# Reading a binding site through mutations: a minibinder for a DUF4298 domain protein

The target is a DUF4298 domain-containing protein from Peptoniphilaceae, and the binder is an 80-residue minibinder.

Target sequence: MNRNERVAAMEEILNDHSRAVAEFKEALAAFEKAQDAFDVLDRYYSSQDWFDDVDAYDEGEITVDCGVLTEDAVYDLIGDNYEMAKEMIRLANAILQKH

Starting binder sequence: NELEEARRKLFRAIAHFIYIIEQAKRRAPEERRPLYERKIEEVERFGERVRNATEEEAEEAVKYLRREVKEFLREVDEAQ

Every verdict on binding below comes from a predicted interface score, and the structures are modelled too; nothing here is measured.

The target's site is mostly helical, with Ser47 in a loop. It mixes two characters. One is acidic: Asp42, Asp52, Asp55, Asp58, Glu71, Asp72 and Asp76. The other is aromatic and greasy: Tyr45, Trp50, Phe51, Val54, Tyr75 and Ile78.

The binder meets it with its first and third helices. On helix 1, Arg8 and Arg12 form salt bridges with the target's acids, Ala15 rests on Tyr75, His16 sits among Tyr45, Trp50, Phe51 and Glu71, and Tyr19, Ile20 and Gln23 reach Asp42, Ser46, Phe51 and Ile78. On helix 3, Arg66, Val69, Lys70 and Leu73 cover Phe51 and its surroundings.

Each step mutates the working design, meaning the best design so far. A mutation is carried forward only if the predicted binding improves.

## Tyrosine in place of Ala15

Does predicted binding rise when tyrosine takes the place of Ala15, on the binder's first helix? No, it stays about flat, and the working design keeps its alanine.

Ala15 lies against the target's Tyr75, and Tyr15 does the same with a much larger ring. Meanwhile the binder's His16 loses its packing on Glu71. The extra aromatic surface may simply add little beyond what alanine already provides.

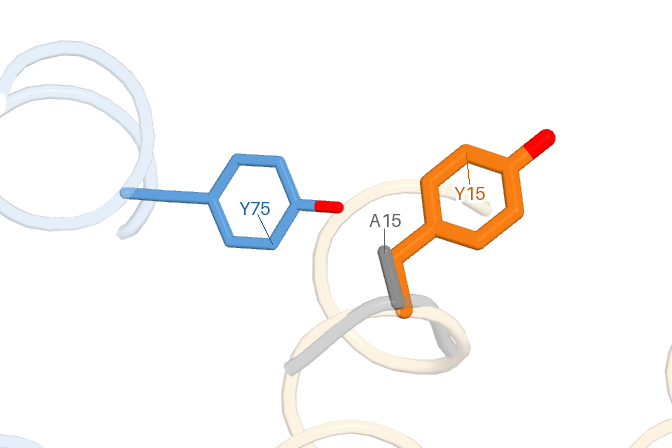
Tyrosine in place of Ala15, near the target's Tyr75; the old side chain is gray, the new one orange and the target's residues blue. These views use one predicted model apiece and draw its polar contacts as dashes; the text follows the consensus of the predictions, so the two can differ.

## Lysine in place of Gln23, phenylalanine in place of Arg66

Put this double mutant beside the working design: which is predicted to bind the target more strongly? Neither; they look about equivalent, so the pair is not kept.

Gln23 hydrogen-bonds to the target's Asp42 and Ser46. Lys23 keeps the bond to Ser46, packs there, and makes a salt bridge with Asp42. On helix 3, Arg66 packs on Phe51 and pairs with Glu71; Phe66 gives up that charge pairing and packs on Trp50, Phe51 and Val54. Gains and losses may offset each other, but the step cannot separate the two mutations.

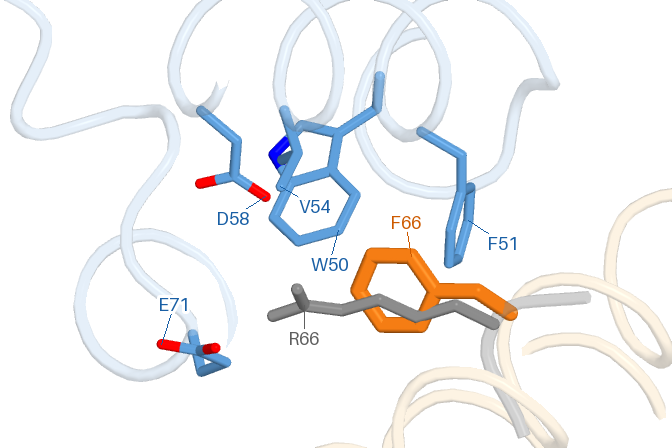
Phenylalanine in place of Arg66, with the target's Trp50, Phe51, Val54, Asp58 and Glu71.

## Tyrosine in place of Ile20

Does tyrosine in place of Ile20 compromise recognition of the target? Yes, the prediction is far worse, and Ile20 stays.

Ile20 packs on the target's Ser46 and Phe51 from the middle of helix 1. The model finds no placement for Tyr20 that it can trust, so there are no new contacts to read. A likely reason is size: the bulkier ring may not fit where isoleucine does.

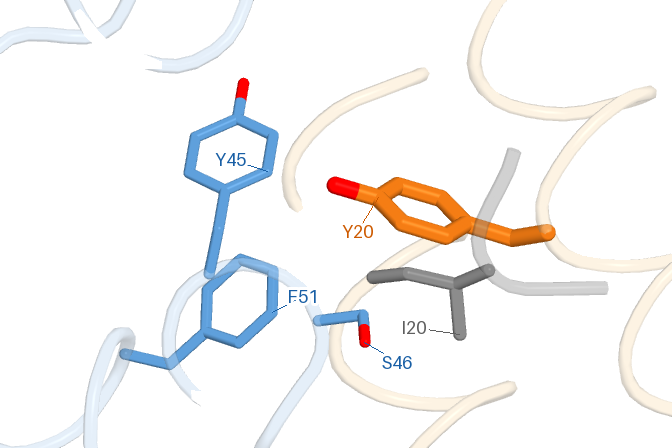
Tyrosine in place of Ile20, with the target's Tyr45, Ser46 and Phe51.

## Leucine in place of Arg12

Does leucine in place of Arg12 raise predicted binding? No, it leaves it about level, and arginine remains in the working design.

Arg12 forms salt bridges with the target's Asp72 and Asp76 and packs on Tyr75. Leu12 loses both charge pairings but packs on Glu71, Asp72 and Tyr75. Greasy contact seems able to make up for the lost charge here, though not to surpass it.

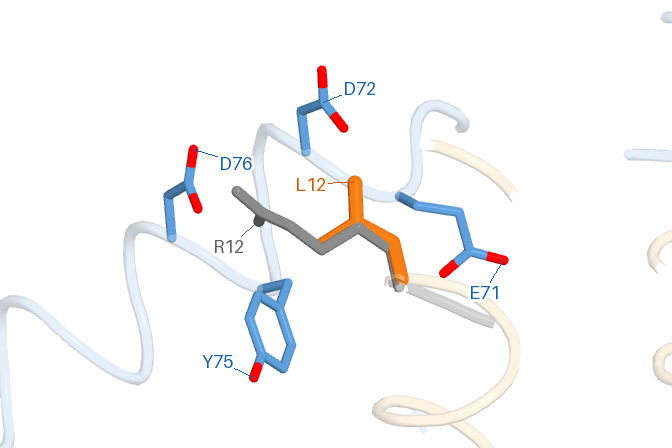
Leucine in place of Arg12, with the target's Glu71, Asp72, Tyr75 and Asp76.

## Tyrosine in place of Arg12

The same position again, now with tyrosine in place of Arg12: which is predicted to bind more strongly, the variant or the working design? The variant, by a large margin. Tyr12 is carried forward.

The salt bridges go, as they do with leucine. Tyr12 instead packs on the target's Glu71, Asp72, Tyr75 and Asp76, and also hydrogen-bonds to Asp76. A plausible reading is that tyrosine suits this mixed patch because it offers both an aromatic face and a polar hydroxyl. Nearby, the binder's Arg8 now packs on Asp72 as well as pairing with it.

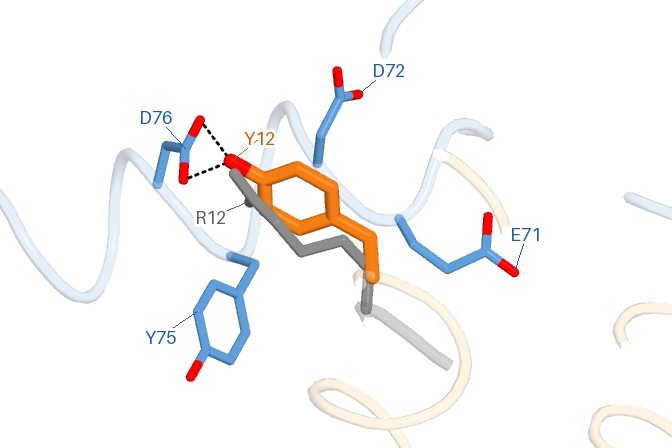
Tyrosine in place of Arg12, with the target's Glu71, Asp72, Tyr75 and Asp76.

## Phenylalanine in place of Tyr12, glutamate in place of Tyr19

Is recognition compromised when phenylalanine replaces Tyr12 and glutamate replaces Tyr19? Yes, severely, according to the prediction. Both tyrosines stay.

Phe12 still packs on the target's Glu71, Asp72 and Tyr75, but loses the hydrogen bond to Asp76 and the packing there. Tyr19 hydrogen-bonds to Asp42 and packs on Tyr45 and Ile78; Glu19 holds no lasting contact with the target. Negative charge near Asp42 is probably unwelcome, but the mutations come together, so their shares of the damage are unknown.

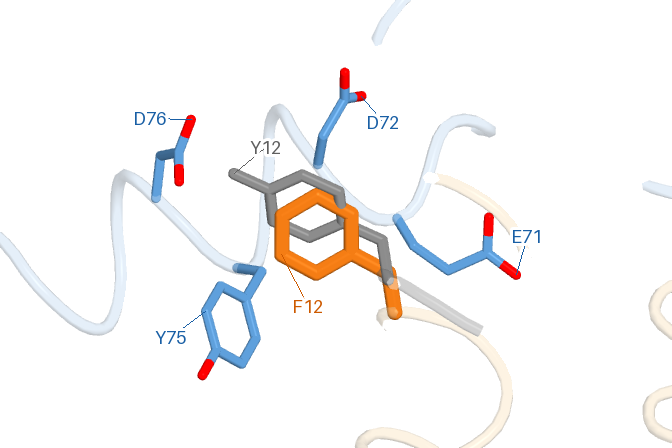
Phenylalanine in place of Tyr12, with the target's Glu71, Asp72, Tyr75 and Asp76.

## Isoleucine in place of Val69, serine in place of Lys70

Moving to helix 3, does predicted binding rise with isoleucine in place of Val69 and serine in place of Lys70? No, it falls a long way, and the working design is unchanged.

Ile69 packs on the target's Phe51 just as Val69 does. The contacts change more at position 70. Lys70 forms salt bridges with Asp52 and Asp55, packs on Gln48 and Phe51, and bonds to Gln48 through its backbone; Ser70 keeps only a hydrogen bond to Gln48. Losing a positive charge opposite two acids is a likely contributor, although the pair is not tested separately.

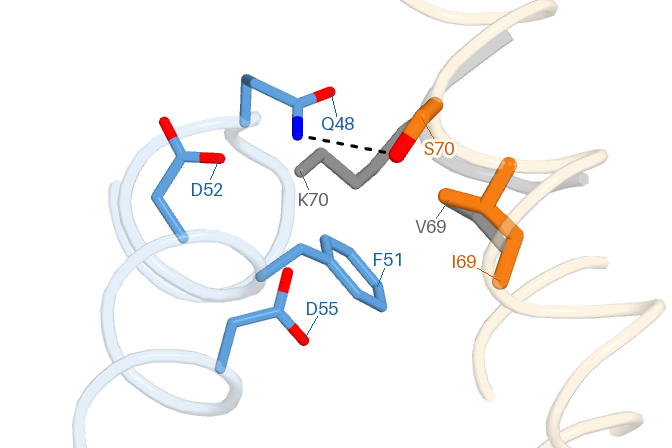
Serine in place of Lys70 and isoleucine in place of Val69, with the target's Gln48, Phe51, Asp52 and Asp55.

## Glutamine in place of Ala15

Back at position 15, how does glutamine in place of Ala15 rank against the working design? Neither is predicted to bind clearly better, so alanine stays.

Gln15 packs on the target's Tyr75, as Ala15 does, while the binder's Gln23 loses its hydrogen bond to Ser46. The position appears tolerant: a longer polar side chain, like the tyrosine tried earlier, leaves the prediction about where it was.

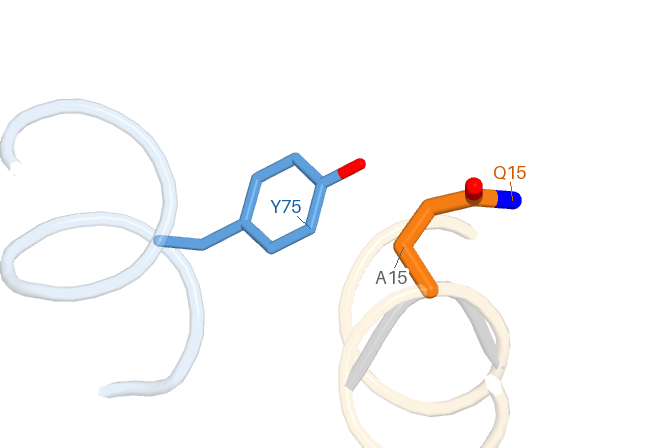
Glutamine in place of Ala15, near the target's Tyr75.

## Valine in place of Ile20, glutamate in place of Gln23

Do valine in place of Ile20 and glutamate in place of Gln23 together compromise recognition? No, the prediction is about unchanged. The pair is not carried forward.

Val20 still packs on the target's Ser46 but no longer on Phe51. Glu23 only grazes Ser46, where Gln23 hydrogen-bonds to it. These contacts look thinner, and they don't explain why the prediction holds level. Valine is at least close to isoleucine in size and greasiness.

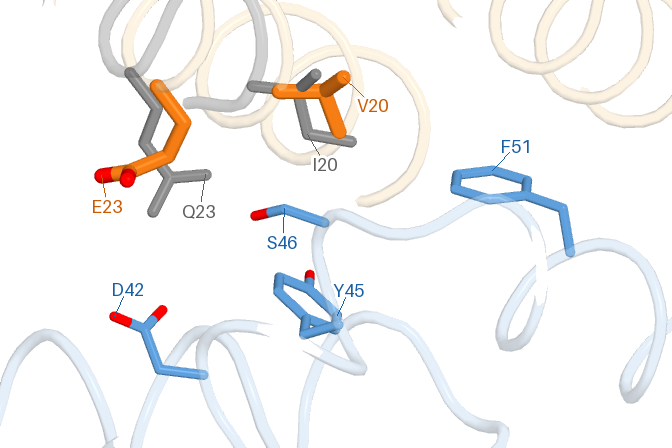
Valine in place of Ile20 and glutamate in place of Gln23, with the target's Asp42, Tyr45, Ser46 and Phe51.

## Histidine in place of Arg8, arginine in place of Ala13

Can histidine in place of Arg8, joined by arginine in place of Ala13, raise predicted binding? No, binding is expected to fall, and both original residues stay.

Arg8 packs on the target's Asp72 and forms a salt bridge with it. His8 hydrogen-bonds to Glu71 and Asp72 and packs on Glu71. Ala13 scarcely meets Glu71, whereas Arg13 packs on Trp50. Elsewhere, His16 loses its packing on Glu71 and Tyr19 its packing on Tyr45. Weaker charge pairing from histidine may matter, but the blame cannot be divided.

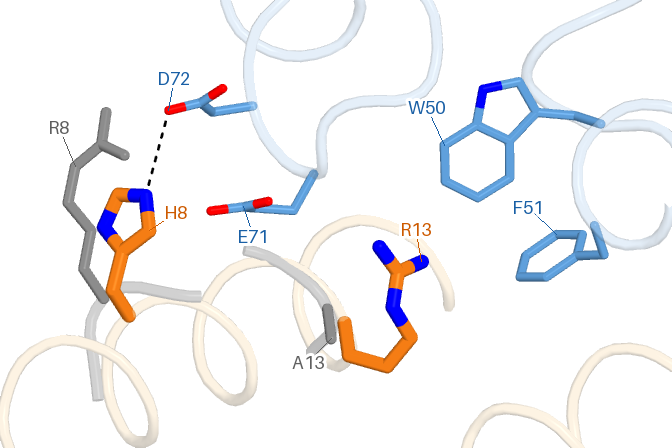
Histidine in place of Arg8 and arginine in place of Ala13, with the target's Trp50, Phe51, Glu71 and Asp72.

## Threonine in place of Ile20, valine in place of Leu73

Which is predicted to bind more strongly: the working design, or the variant with threonine in place of Ile20 and valine in place of Leu73? The working design does, so neither mutation is adopted.

Thr20 keeps the packing on the target's Ser46 but loses Phe51. Val73 keeps Gln48 but loses Ser47. The binder's Arg66 also lets go of Phe51 and Val54. Both replacements are smaller, which probably leaves less surface in contact, with no way to tell which costs more.

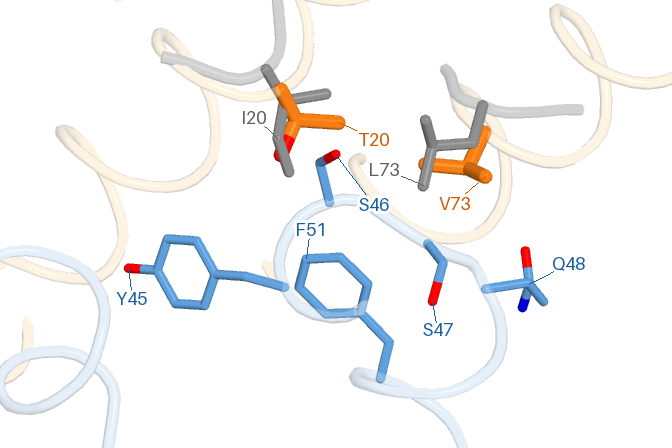
Valine in place of Leu73 and threonine in place of Ile20, with the target's Tyr45, Ser46, Ser47, Gln48 and Phe51.

## Glutamine in place of Leu73

Now position 73 alone: does glutamine in place of Leu73 compromise recognition? Yes, and the predicted loss is large. Leu73 remains.

Leu73 packs on the target's Ser47 and Gln48. Gln73 trades that for a hydrogen bond to the backbone of Ser46. Arg66 also loses its salt bridge with Glu71. The natural inference is that this spot wants a greasy side chain, and that one polar bond does not repay its loss.

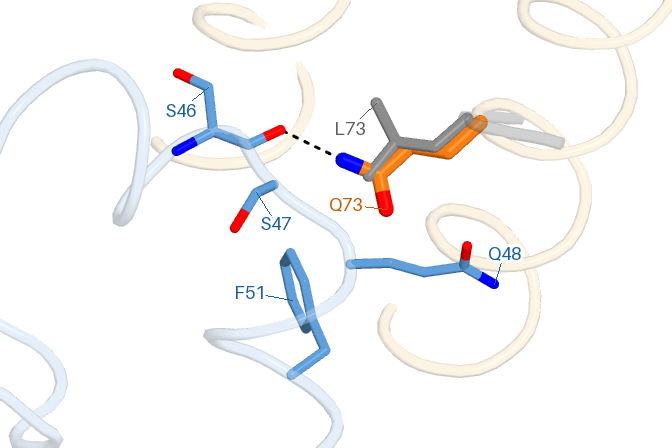
Glutamine in place of Leu73, with the target's Ser46, Ser47, Gln48 and Phe51.

## Phenylalanine in place of Lys9

Does predicted binding rise with phenylalanine in place of Lys9? No, it falls, and the lysine stays.

Neither Lys9 nor Phe9 holds a steady contact with the target. Around them, His16 gains a hydrogen bond to Glu71 and Gln23 loses the one to Ser46. These contacts give no clear explanation. Removing a positive charge near an acidic surface could play a part.

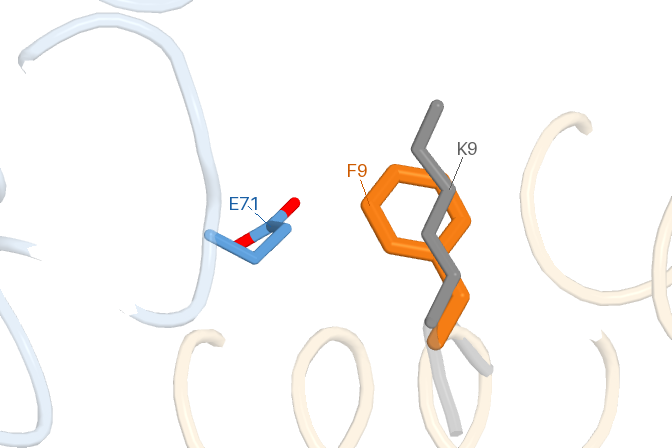
Phenylalanine in place of Lys9, near the target's Glu71.

## Aspartate in place of Ala13

Set aspartate in place of Ala13 against the working design: which has the stronger predicted binding? The working design, so Ala13 is retained.

Ala13 just brushes the target's Glu71, and Asp13 makes no steady contact. His16 loses its packing on Glu71, and the binder's Glu5 comes near that same acid. Arg8 does gain a salt bridge with Glu71, but it evidently doesn't compensate. Adding negative charge beside an acidic patch is a likely cause.

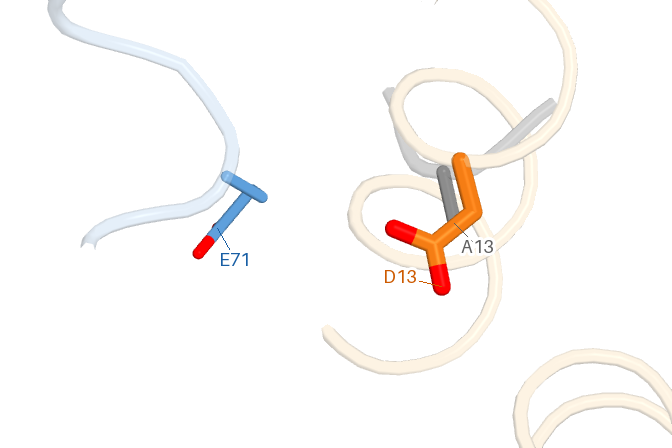
Aspartate in place of Ala13, near the target's Glu71.

## Leucine in place of Ala15, lysine in place of Gln23

Do leucine in place of Ala15 and lysine in place of Gln23 compromise recognition? No, recognition is predicted to improve. Both mutations are carried forward.

Leu15 packs on the target's Tyr75, as alanine does, with more greasy surface. Lys23 keeps the hydrogen bond to Ser46, packs there, and adds a salt bridge with Asp42. Opposite charges offer a sensible reason for the second change to help, but the gain belongs to the pair: neither mutation is tested alone.

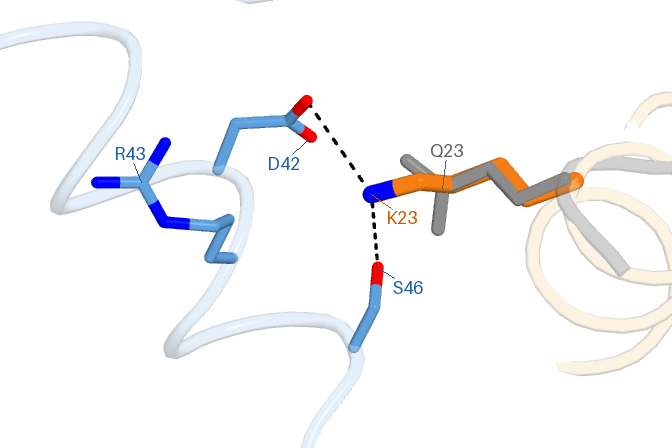
Lysine in place of Gln23, with the target's Asp42, Arg43 and Ser46.

## Glutamate in place of Ala13, serine in place of Leu15

With Leu15 now in the working design, does predicted binding rise when serine replaces it and glutamate replaces Ala13? No, it drops sharply, and both residues stay.

The model settles on no reliable position for either new side chain, so the contacts say little. Serine is small and polar where leucine packs on the target's Tyr75, and glutamate brings negative charge near Glu71. Either could hurt; the step does not say which does.

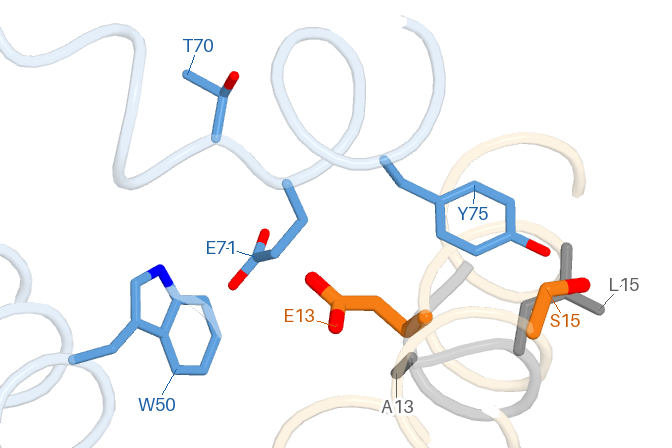
Glutamate in place of Ala13 and serine in place of Leu15, with the target's Trp50, Thr70, Glu71 and Tyr75.

## Arginine in place of Lys9, arginine in place of Tyr12

Which is predicted to bind more strongly, the working design or the variant with arginine in place of both Lys9 and Tyr12? The working design, by a wide margin. Tyr12 and Lys9 stay.

Arg12 packs on the target's Asp72 and forms a salt bridge with it, but Tyr12's contacts with Glu71, Tyr75 and Asp76 disappear. Arg9 finds no steady partner. The result fits the earlier large gain from tyrosine at position 12, suggesting that charge alone serves this patch less well, though position 9 changes too.

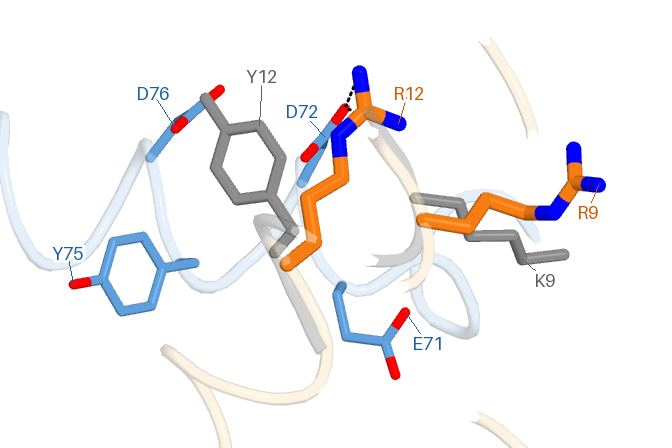
Arginine in place of Tyr12 and of Lys9, with the target's Glu71, Asp72, Tyr75 and Asp76.

## Phenylalanine in place of Ala24

Does phenylalanine in place of Ala24 compromise recognition? No, the prediction is about unaffected, and the alanine stays.

Neither Ala24 nor Phe24 holds a steady contact with the target. A large greasy side chain can't be expected to add much where it has nothing to pack against.

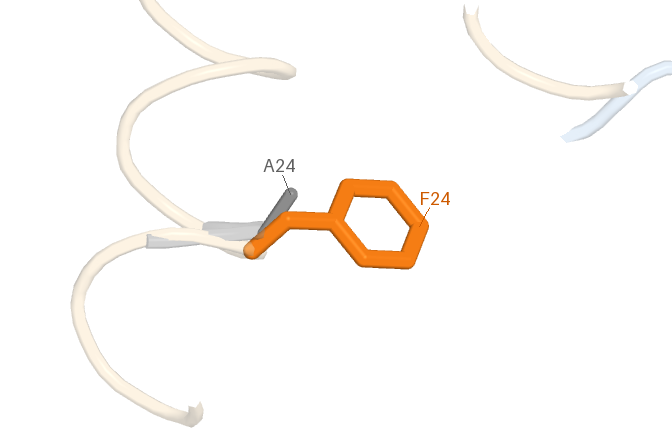
Phenylalanine in place of Ala24, with no target residue close enough to be drawn.

## The design that results

The best design overall is the starting binder with three mutations: tyrosine in place of Arg12, leucine in place of Ala15 and lysine in place of Gln23. It is predicted to bind far more strongly than the start.

Final binder sequence: NELEEARRKLFYAILHFIYIIEKAKRRAPEERRPLYERKIEEVERFGERVRNATEEEAEEAVKYLRREVKEFLREVDEAQ

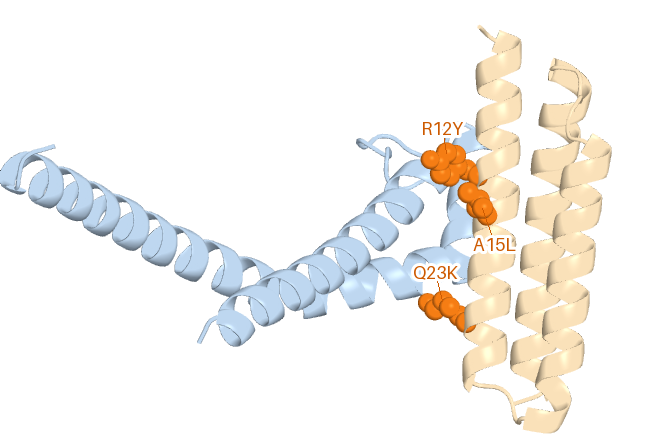
The whole final complex, target pale blue and binder pale orange, with the side chains that differ from the start as orange spheres.

## What this target wants from a binder

The predictions favor a binder that answers both sides of the site, greasy and acidic. Position 12 carries the clearest lesson. Tyrosine, packing around the target's Tyr75 and bonding to Asp76, is predicted to beat arginine by far, while leucine only matches arginine.

Position 20 favors a mid-sized greasy side chain: isoleucine is best supported, valine holds level in a pair, and tyrosine alone is heavily penalized. Position 73 favors leucine, with glutamine far worse. Position 15 tolerates several side chains against Tyr75; leucine is part of an improving pair, but its own share is unknown.

Positive charge looks useful where the target's acids are near. Lys70 faces Asp52 and Asp55, Arg8 faces Asp72, and Lys23 faces Asp42, though each of these is tested only alongside another mutation. Arg66 is less clear-cut, since phenylalanine there holds level in a pair. Tyr19 is worth keeping, with the same caution about paired evidence.

What to avoid, on these predictions, is added negative charge at position 13, polar replacement of Leu73, and excess bulk at position 20. Position 9 shows that a residue without steady contacts can still matter, and position 24 that extra bulk away from the target may bring nothing.